# A nanobody against a polymer-forming cytoskeletal protein

The target is a polymer-forming cytoskeletal protein, or possibly one domain of it: MGKRTDFSKFDKIETVLQPGTVLDGTLKFKKPLKIRGNFSGEIDSEAVLYVDEGAEIKADINARIVIISGRVTGNVTASERIEILSGGKVRGDLIASKVRIADEVEFSGQCRMIKDPETLDIFSAGVDKLKEIARSI

The starting binder is a nanobody of 115 residues: QVQLVESGGGLVQAGGSLRLSCAASGFTHRPSLEAWYRQAPGKEREWVAAIFLVSGEIKYADSVKGRFTISRDNAKNTVYLQMNSLKPEDTAVYYCYVNSRGSYWGQGTQVTVSA

Predicted complex (target, then binder):
Amino acid sequence: MGKRTDFSKFDKIETVLQPGTVLDGTLKFKKPLKIRGNFSGEIDSEAVLYVDEGAEIKADINARIVIISGRVTGNVTASERIEILSGGKVRGDLIASKVRIADEVEFSGQCRMIKDPETLDIFSAGVDKLKEIARSI
Amino acid sequence: QVQLVESGGGLVQAGGSLRLSCAASGFTHRPSLEAWYRQAPGKEREWVAAIFLVSGEIKYADSVKGRFTISRDNAKNTVYLQMNSLKPEDTAVYYCYVNSRGSYWGQGTQVTVSA
């Protein structure tokens, strides 16, 4: 990849990185973005990131909300919330005010909440993952 | 190596103010989050304030909203916690926390608020 594309300049355009896309670099955006392809590098946003089933991300992700159905290797920081949906696979640390992990998720890493423990939203996580999350707090 | 150096703690009467500083150095990856935590004797460490460095979003624990202000100086790579209207229940060891592909903690600085 010789040049990087900054999708944050396309306000009011919903952007989807389709399957088969392979990008490396820094991705910045201000509107909801969906990734269905492969990406490596850094993802920086104030908006919602959707990592769809089949997507493979090797990146540090920073967004307001991150919703993961695909595979992520790297740290995920969300100022509001992270949701890992069924089939999601994440290797790395999660940092958010709220984290929701559905059934049938592969998660390896630490989870750090930036709110009081009583505000933690972990109702669908498995027992071992709940113990890991509690230790991280 | 990574270094977090905290300063600014001390003894203050209730209603007083303190400003904590945390100077960061040695990071090889851009931090995603900078935060302050505190731990009172016999209690669990609790979150106080945070800056999400990409968005610039700032969040506070309910117990400190309106009294504490987190800020940073990008040039000095230093994060601050301005603590006003201090109460005895704010007495704790205050810890700087940075996430940059891992968790990093400072050594802690004691804040004691006398009635």
């Amino acid at each position: 990849m010789g040049k990087r594309t900054d999708f944050s300049k396309f306000d009011k355009i919903e952007t989807v990185l389709q399957p088969g896309t392979v990008l490396d670099g820094t991705l910045k955006f201000k509107k909801p973005l969906k990734i269905r392809g492969n990406f490596s590098g850094e993802i920086d946003s104030e908006a919602v990131l959707y990592v769809d089933e089949g997507a493979e991300i090797k990146a540090d992700i920073n967004a307001r909300i991150v919703i993961i159905s695909g595979r992520v290797t790297g740290n995920v920081t969300a100022s509001e919330r992270i949701e890992i949906l069924s089939g999601g696979k994440v290797r790395g640390d999660l940092i958010a005010s709220k984290v929701r992990i559905a059934d049938e998720v592969e998660f390896s890493g630490q989870c750090r909440m930036i709110k009081d423990p009583e505000t933690l939203d972990i109702f669908s996580a498995g027992v071992d993952k709940l113990k890991e999350i509690a230790r991280s707090i | 190596q990574v270094q977090l150096v905290e300063s600014g703690g001390g003894l203050v009467q209730a209603g007083g103010s303190l400003r904590l500083s945390c100077a960061a150095s040695g990071f090889t990856h851009r931090p995603s989050l900078e935060a302050w935590y505190r731990q009172a004797p016999g209690k669990e460490r609790e979150w106080v304030a945070a800056i999400f460095l990409v968005s610039g979003e700032i969040k506070y624990a309910d117990s400190v909203k309106g009294r504490f202000t987190i800020s940073r100086d990008n040039a000095k790579n230093t994060v601050y916690l301005q603590m006003n209207s201090l109460k005895p229940e704010d007495t704790a060891v205050y810890y700087c926390y940075v996430n940059s592909r891992g968790s990093y903690w400072g050594q802690g600085t004691q804040v004691t608020v006398s009635a």

The site spans several strands of the target and their adjoining loops. It offers acidic side chains (Asp44, Asp60), small polar ones (Asn62, Thr77, Ser79), hydrophobic ones (Ile95, Ile114) and the basic Arg112. The nanobody meets it with all three CDR loops and part of its framework. Residues are numbered sequentially along each chain, rather than by an antibody scheme.

All structures and binding effects described here are computed, and none is measured. Each round mutates the baseline, the best design up to that point, and is judged against it.

## Round 1: Phe52 and Tyr97

With tyrosine in place of Phe52 and lysine in place of Tyr97, predicted binding drops. In the baseline, Phe52 of CDR2 rests against the target's Thr77, Ala78, Ser79 and Ile114, while Tyr97 of CDR3 lies against the target's Arg112. The variant has no reliable pose, so its new contacts are unknown. Either the added hydroxyl or the added charge could be responsible, and neither mutation is kept.

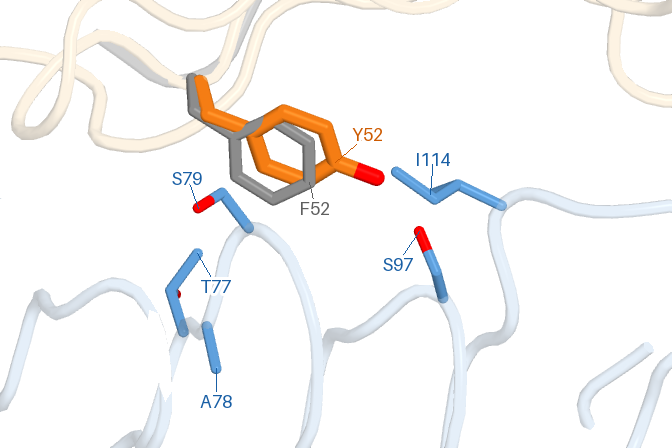
Tyrosine in place of Phe52, laid onto the baseline pose by target Thr77, Ala78, Ser79 and Ile114, with the old side chain gray, the new one orange and target residues blue. The close-ups each come from a single predicted structure, whose polar contacts are dashed; the discussion ignores those that don't recur across predictions.

## Round 2: Ser32

The binder receives asparagine in place of Ser32, and its modelled grip loosens. This CDR1 serine touches the target's Thr77 and forms a hydrogen bond with it. Asparagine can also form hydrogen bonds, but the variant cannot be placed with confidence, and the contacts do not explain the loss. Serine stays.

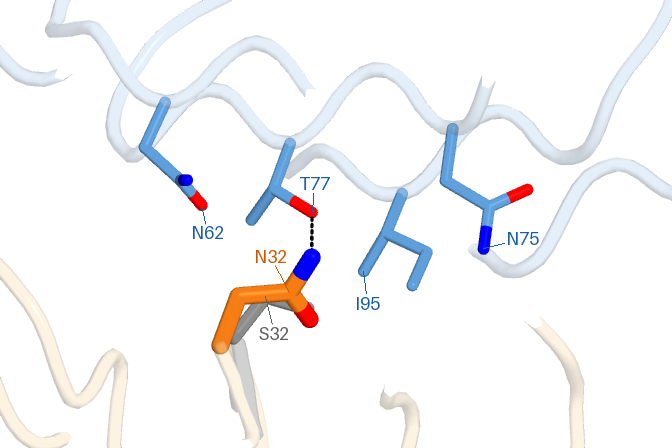
Asparagine in place of Ser32, near target Asn62, Asn75, Thr77 and Ile95.

## Round 3: Ser32 and Val54

Given aspartate in place of Ser32 and tyrosine in place of Val54, the nanobody is expected to be a looser partner. Val54 of CDR2 normally sits against the target's Asp44 and Asn62. The mutations put a large ring there and a negative charge at the position that bonds to target Thr77. No dependable pose emerges to separate their effects, and both are dropped.

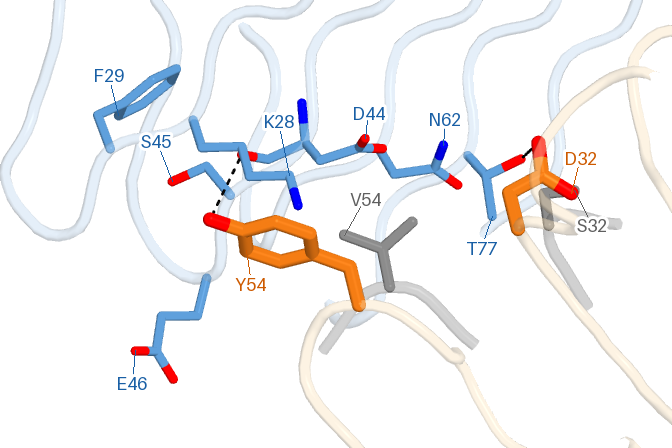
Tyrosine in place of Val54 and aspartate in place of Ser32, with target Asp44, Asn62 and Thr77 among the residues drawn.

## Round 4: Arg30

Next to the baseline, a variant with leucine in place of Arg30 is predicted to bind worse. Arg30 of CDR1 forms a salt bridge with the target's Asp44. Leucine offers neither charge nor hydrogen bonds, so it may be a poor neighbor for that carboxylate, although its placement is uncertain. Arginine is retained.

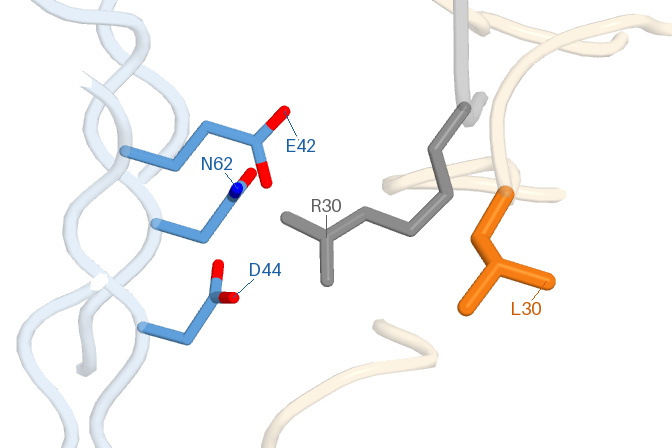
Leucine in place of Arg30, near target Glu42, Asp44 and Asn62.

## Round 5: Arg30 and Val54

With phenylalanine in place of Arg30 and glutamine in place of Val54, computed binding falls. Both original residues contact the target's Asp44, one through charge and the other through packing. Phenylalanine cannot form the salt bridge, and glutamine is longer and more polar than valine. The complex is too uncertain to show which matters, and the baseline stands.

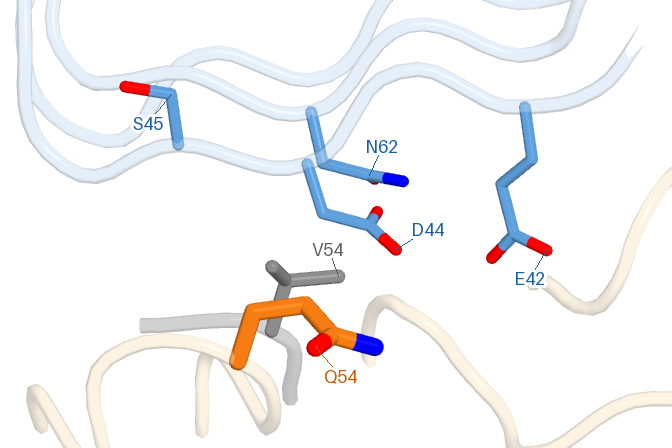
Glutamine in place of Val54, near target Glu42, Asp44, Ser45 and Asn62.

## Round 6: Ala50

Putting leucine in place of Ala50 weakens the predicted hold on the target. This CDR2 alanine only grazes the target's Ile114, which might seem to leave room for a larger hydrophobic group. However, the binder's Trp47 and Phe52 already contact that isoleucine, and leucine may crowd them. The variant has no clear pose, and alanine remains.

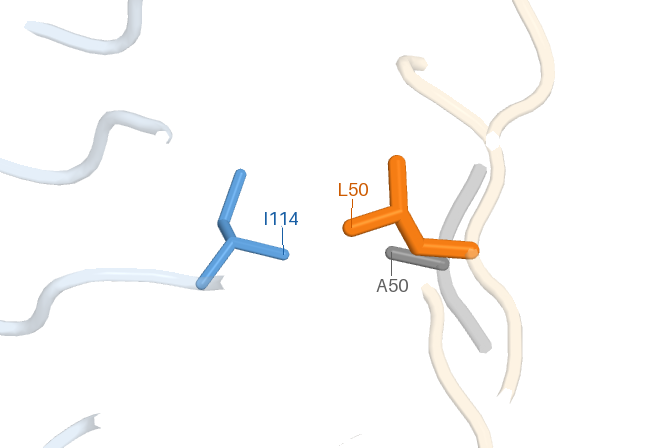
Leucine in place of Ala50, beside target Ile114.

## Round 7: Leu33 and Phe52

If proline goes in place of Leu33 and tryptophan in place of Phe52, the target is expected to find a looser partner. Leu33 of CDR1 makes a hydrophobic contact with the target's Ile95. Proline shortens that reach and constrains the backbone, while tryptophan needs more room beside target Ile114. Either could explain the poorly defined complex, and neither is adopted.

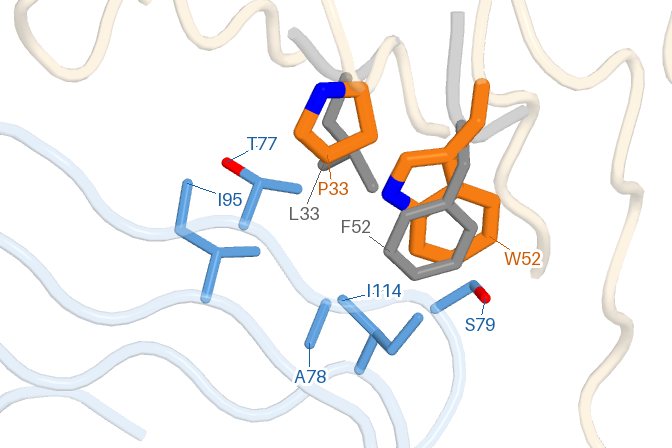
Tryptophan in place of Phe52 and proline in place of Leu33, laid onto the baseline pose near target Thr77, Ala78, Ser79, Ile95 and Ile114.

## Round 8: Tyr97

Compared with the baseline, the variant carrying only lysine in place of Tyr97 binds worse in the model. An aromatic ring is a good partner for an arginine such as the target's Arg112, whereas lysine would bring like charges together. That explanation is an inference, since the pose is unresolved. Tyrosine stays, and because lysine suffices for a loss, round 1 says little about tyrosine at position 52.

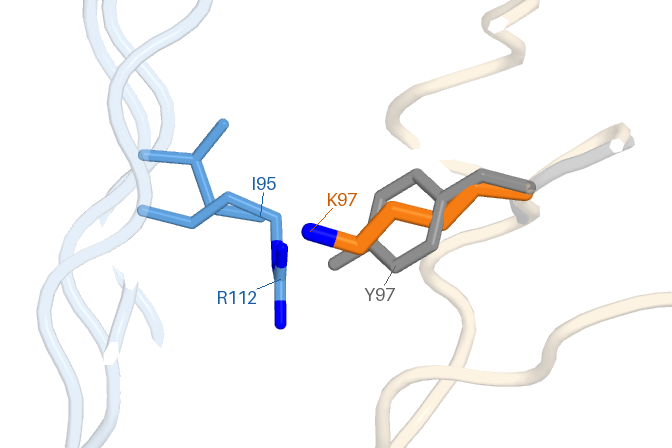
Lysine in place of Tyr97, laid onto the baseline pose near target Ile95 and Arg112.

## Round 9: Phe52

With valine in place of Phe52, predicted binding declines. Valine remains hydrophobic but is probably too small to cover the surface from target Thr77 to Ile114 as the ring does. The model cannot settle on a pose, and phenylalanine is kept.

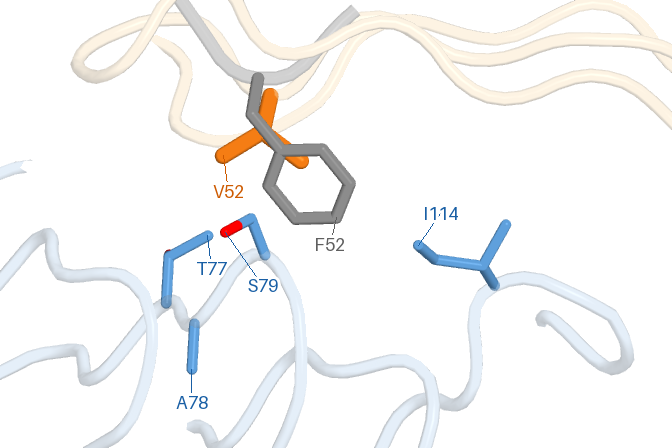
Valine in place of Phe52, near target Thr77, Ala78, Ser79 and Ile114.

## Round 10: Ser55

The binder takes valine in place of Ser55, and its modelled grip tightens. This CDR2 serine only brushes the target's Glu46 and Ser79, whereas valine settles against the target's Ala63 and Ser79. Its branched, nonpolar side chain seems to fill space that serine leaves unused. Val55 joins the baseline.

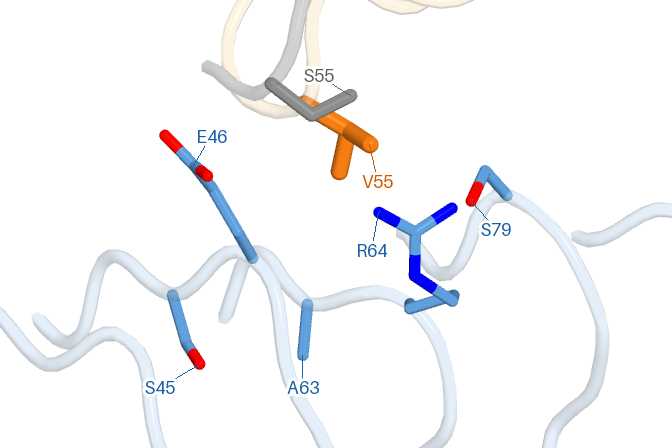
Valine in place of Ser55, among target Ser45, Glu46, Ala63, Arg64 and Ser79.

## Round 11: Phe52

With isoleucine in place of Phe52, the target is predicted to find a far looser partner. No trustworthy pose replaces the ring's packing against target Thr77, Ala78, Ser79 and Ile114. Together with the valine result, this suggests that a branched hydrophobic side chain cannot stand in for a broad, flat one. Phe52 stays.

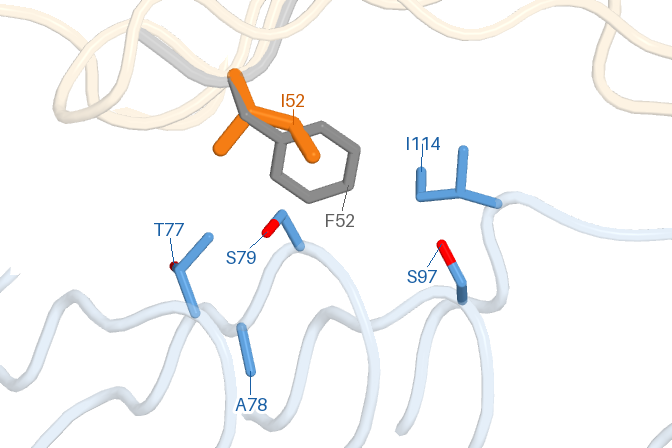
Isoleucine in place of Phe52, laid onto the baseline pose near target Thr77, Ala78, Ser79, Ser97 and Ile114.

## Round 12: Arg30

Against the baseline, the variant with asparagine in place of Arg30 is computed to bind about equally well. Arginine here bridges to the target's Glu42 and Asp44, while asparagine makes no lasting target contact. Elsewhere, the binder's Ser32 gains a hydrogen bond to target Asn62, and its Tyr97 loses contact with target Arg112.

The salt bridges thus appear dispensable in this setting. A polar replacement may be easier to tolerate than leucine, though the baseline has also changed since round 4. Arg30 is retained.

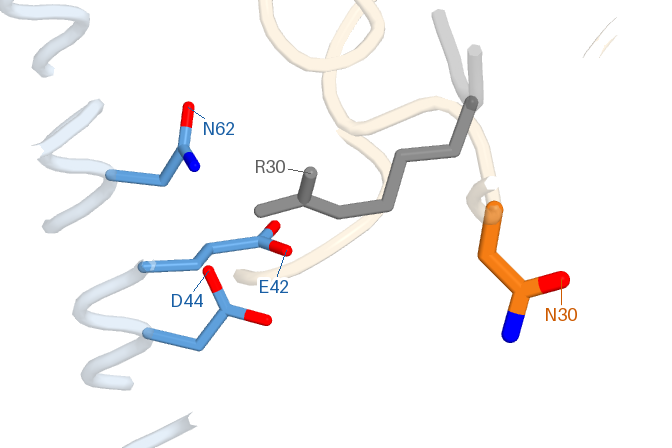
Asparagine in place of Arg30, near target Glu42, Asp44 and Asn62.

## Round 13: Ser32

With asparagine in place of Ser32, now on the Val55 baseline, predicted binding rises. Serine forms a hydrogen bond to target Thr77, whereas the longer amide bonds to both Thr77 and Asn62 of the target and fits against them. Asn32 is carried forward.

The same mutation fares worse in round 2, where the only difference is serine at position 55. Val55 may steady an arrangement in which the amide reaches both partners, but the contacts do not establish this.

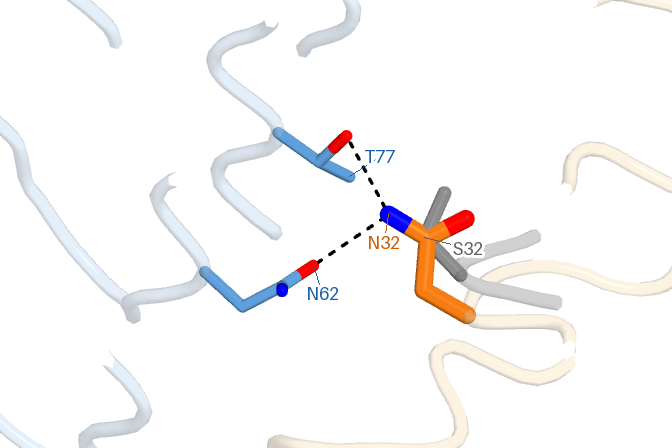
Asparagine in place of Ser32, beside target Asn62 and Thr77.

## Round 14: Val54

The binder is given tyrosine in place of Val54, and its predicted grip becomes much weaker. Valine fits against the target's Asp44 and Asn62, while the tyrosine variant finds no convincing pose. The space probably suits a compact side chain, which would also agree with rounds 3 and 5. Valine remains.

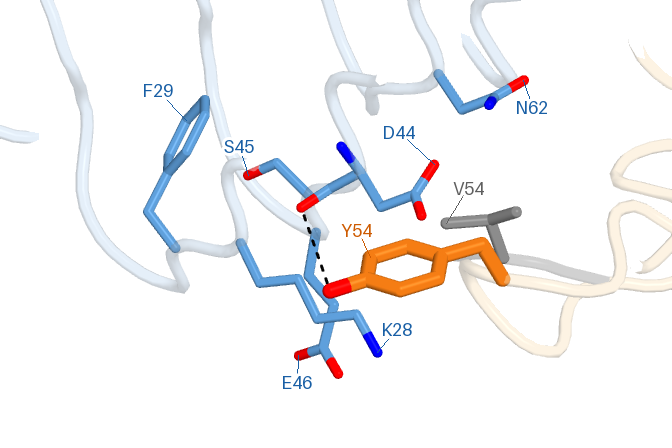
Tyrosine in place of Val54, with target Asp44, Ser45, Glu46 and Asn62 among the residues drawn.

## Round 15: Glu57 and Ser103

With aspartate in place of Glu57 and glycine in place of Ser103, the nanobody is expected to be a far tighter partner. In CDR2, the shorter aspartate keeps glutamate's hydrogen bond to target Ser79 and also nestles against that residue, though it lies near the like charge of target Glu80. The binder's Lys59 trades a hydrogen bond to the backbone of target Ser79 for a salt bridge with Glu80, which may offset the repulsion.

In CDR3, Ser103 only skims target Arg112, and glycine makes no persistent contact. Neither mutation is tested alone, so the gain belongs to the pair, and both are kept.

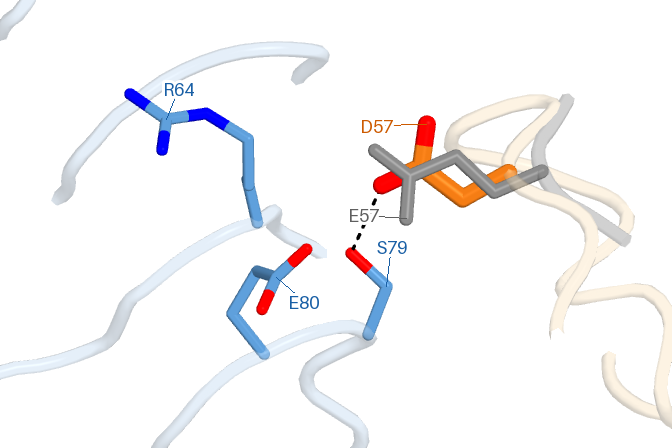
Aspartate in place of Glu57, near target Arg64, Ser79 and Glu80.

## The resulting design

The best design overall carries Asn32, Val55, Asp57 and Gly103: QVQLVESGGGLVQAGGSLRLSCAASGFTHRPNLEAWYRQAPGKEREWVAAIFLVVGDIKYADSVKGRFTISRDNAKNTVYLQMNSLKPEDTAVYYCYVNSRGGYWGQGTQVTVSA

It is predicted to bind far better than the starting nanobody, with a confidently modelled interface. Its framework also contributes: Tyr37 forms a hydrogen bond to the backbone of target Ile114, and both Tyr37 and Arg45 contact target Pro117.

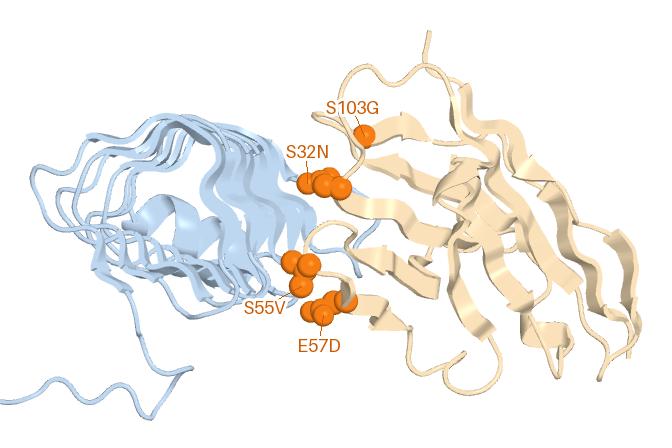
The whole final complex, with the target pale blue, the binder pale orange and the side chains that differ from the start as orange spheres.

## What this target wants from a binder

The predictions favor an interface built around the binder's Phe52, which covers target Thr77, Ala78, Ser79 and Ile114, with Trp47 also against Ile114. Nearby, they favor a small residue at binder position 50 and compact valines at 54 and 55. Tyr97 suits the target's Arg112.

Among polar contacts, they favor Asn32 between target Asn62 and Thr77, provided Val55 is present. Asp57 against target Ser79 is favored in combination with Gly103. The binder's Arg30, Lys59 and Arg101 pair with target Asp44, Glu80 and Asp60 respectively, although asparagine is tolerated at position 30.

The predictions argue against branched aliphatic residues at binder position 52, added bulk at 50 or 54, leucine at 30 and lysine at 97.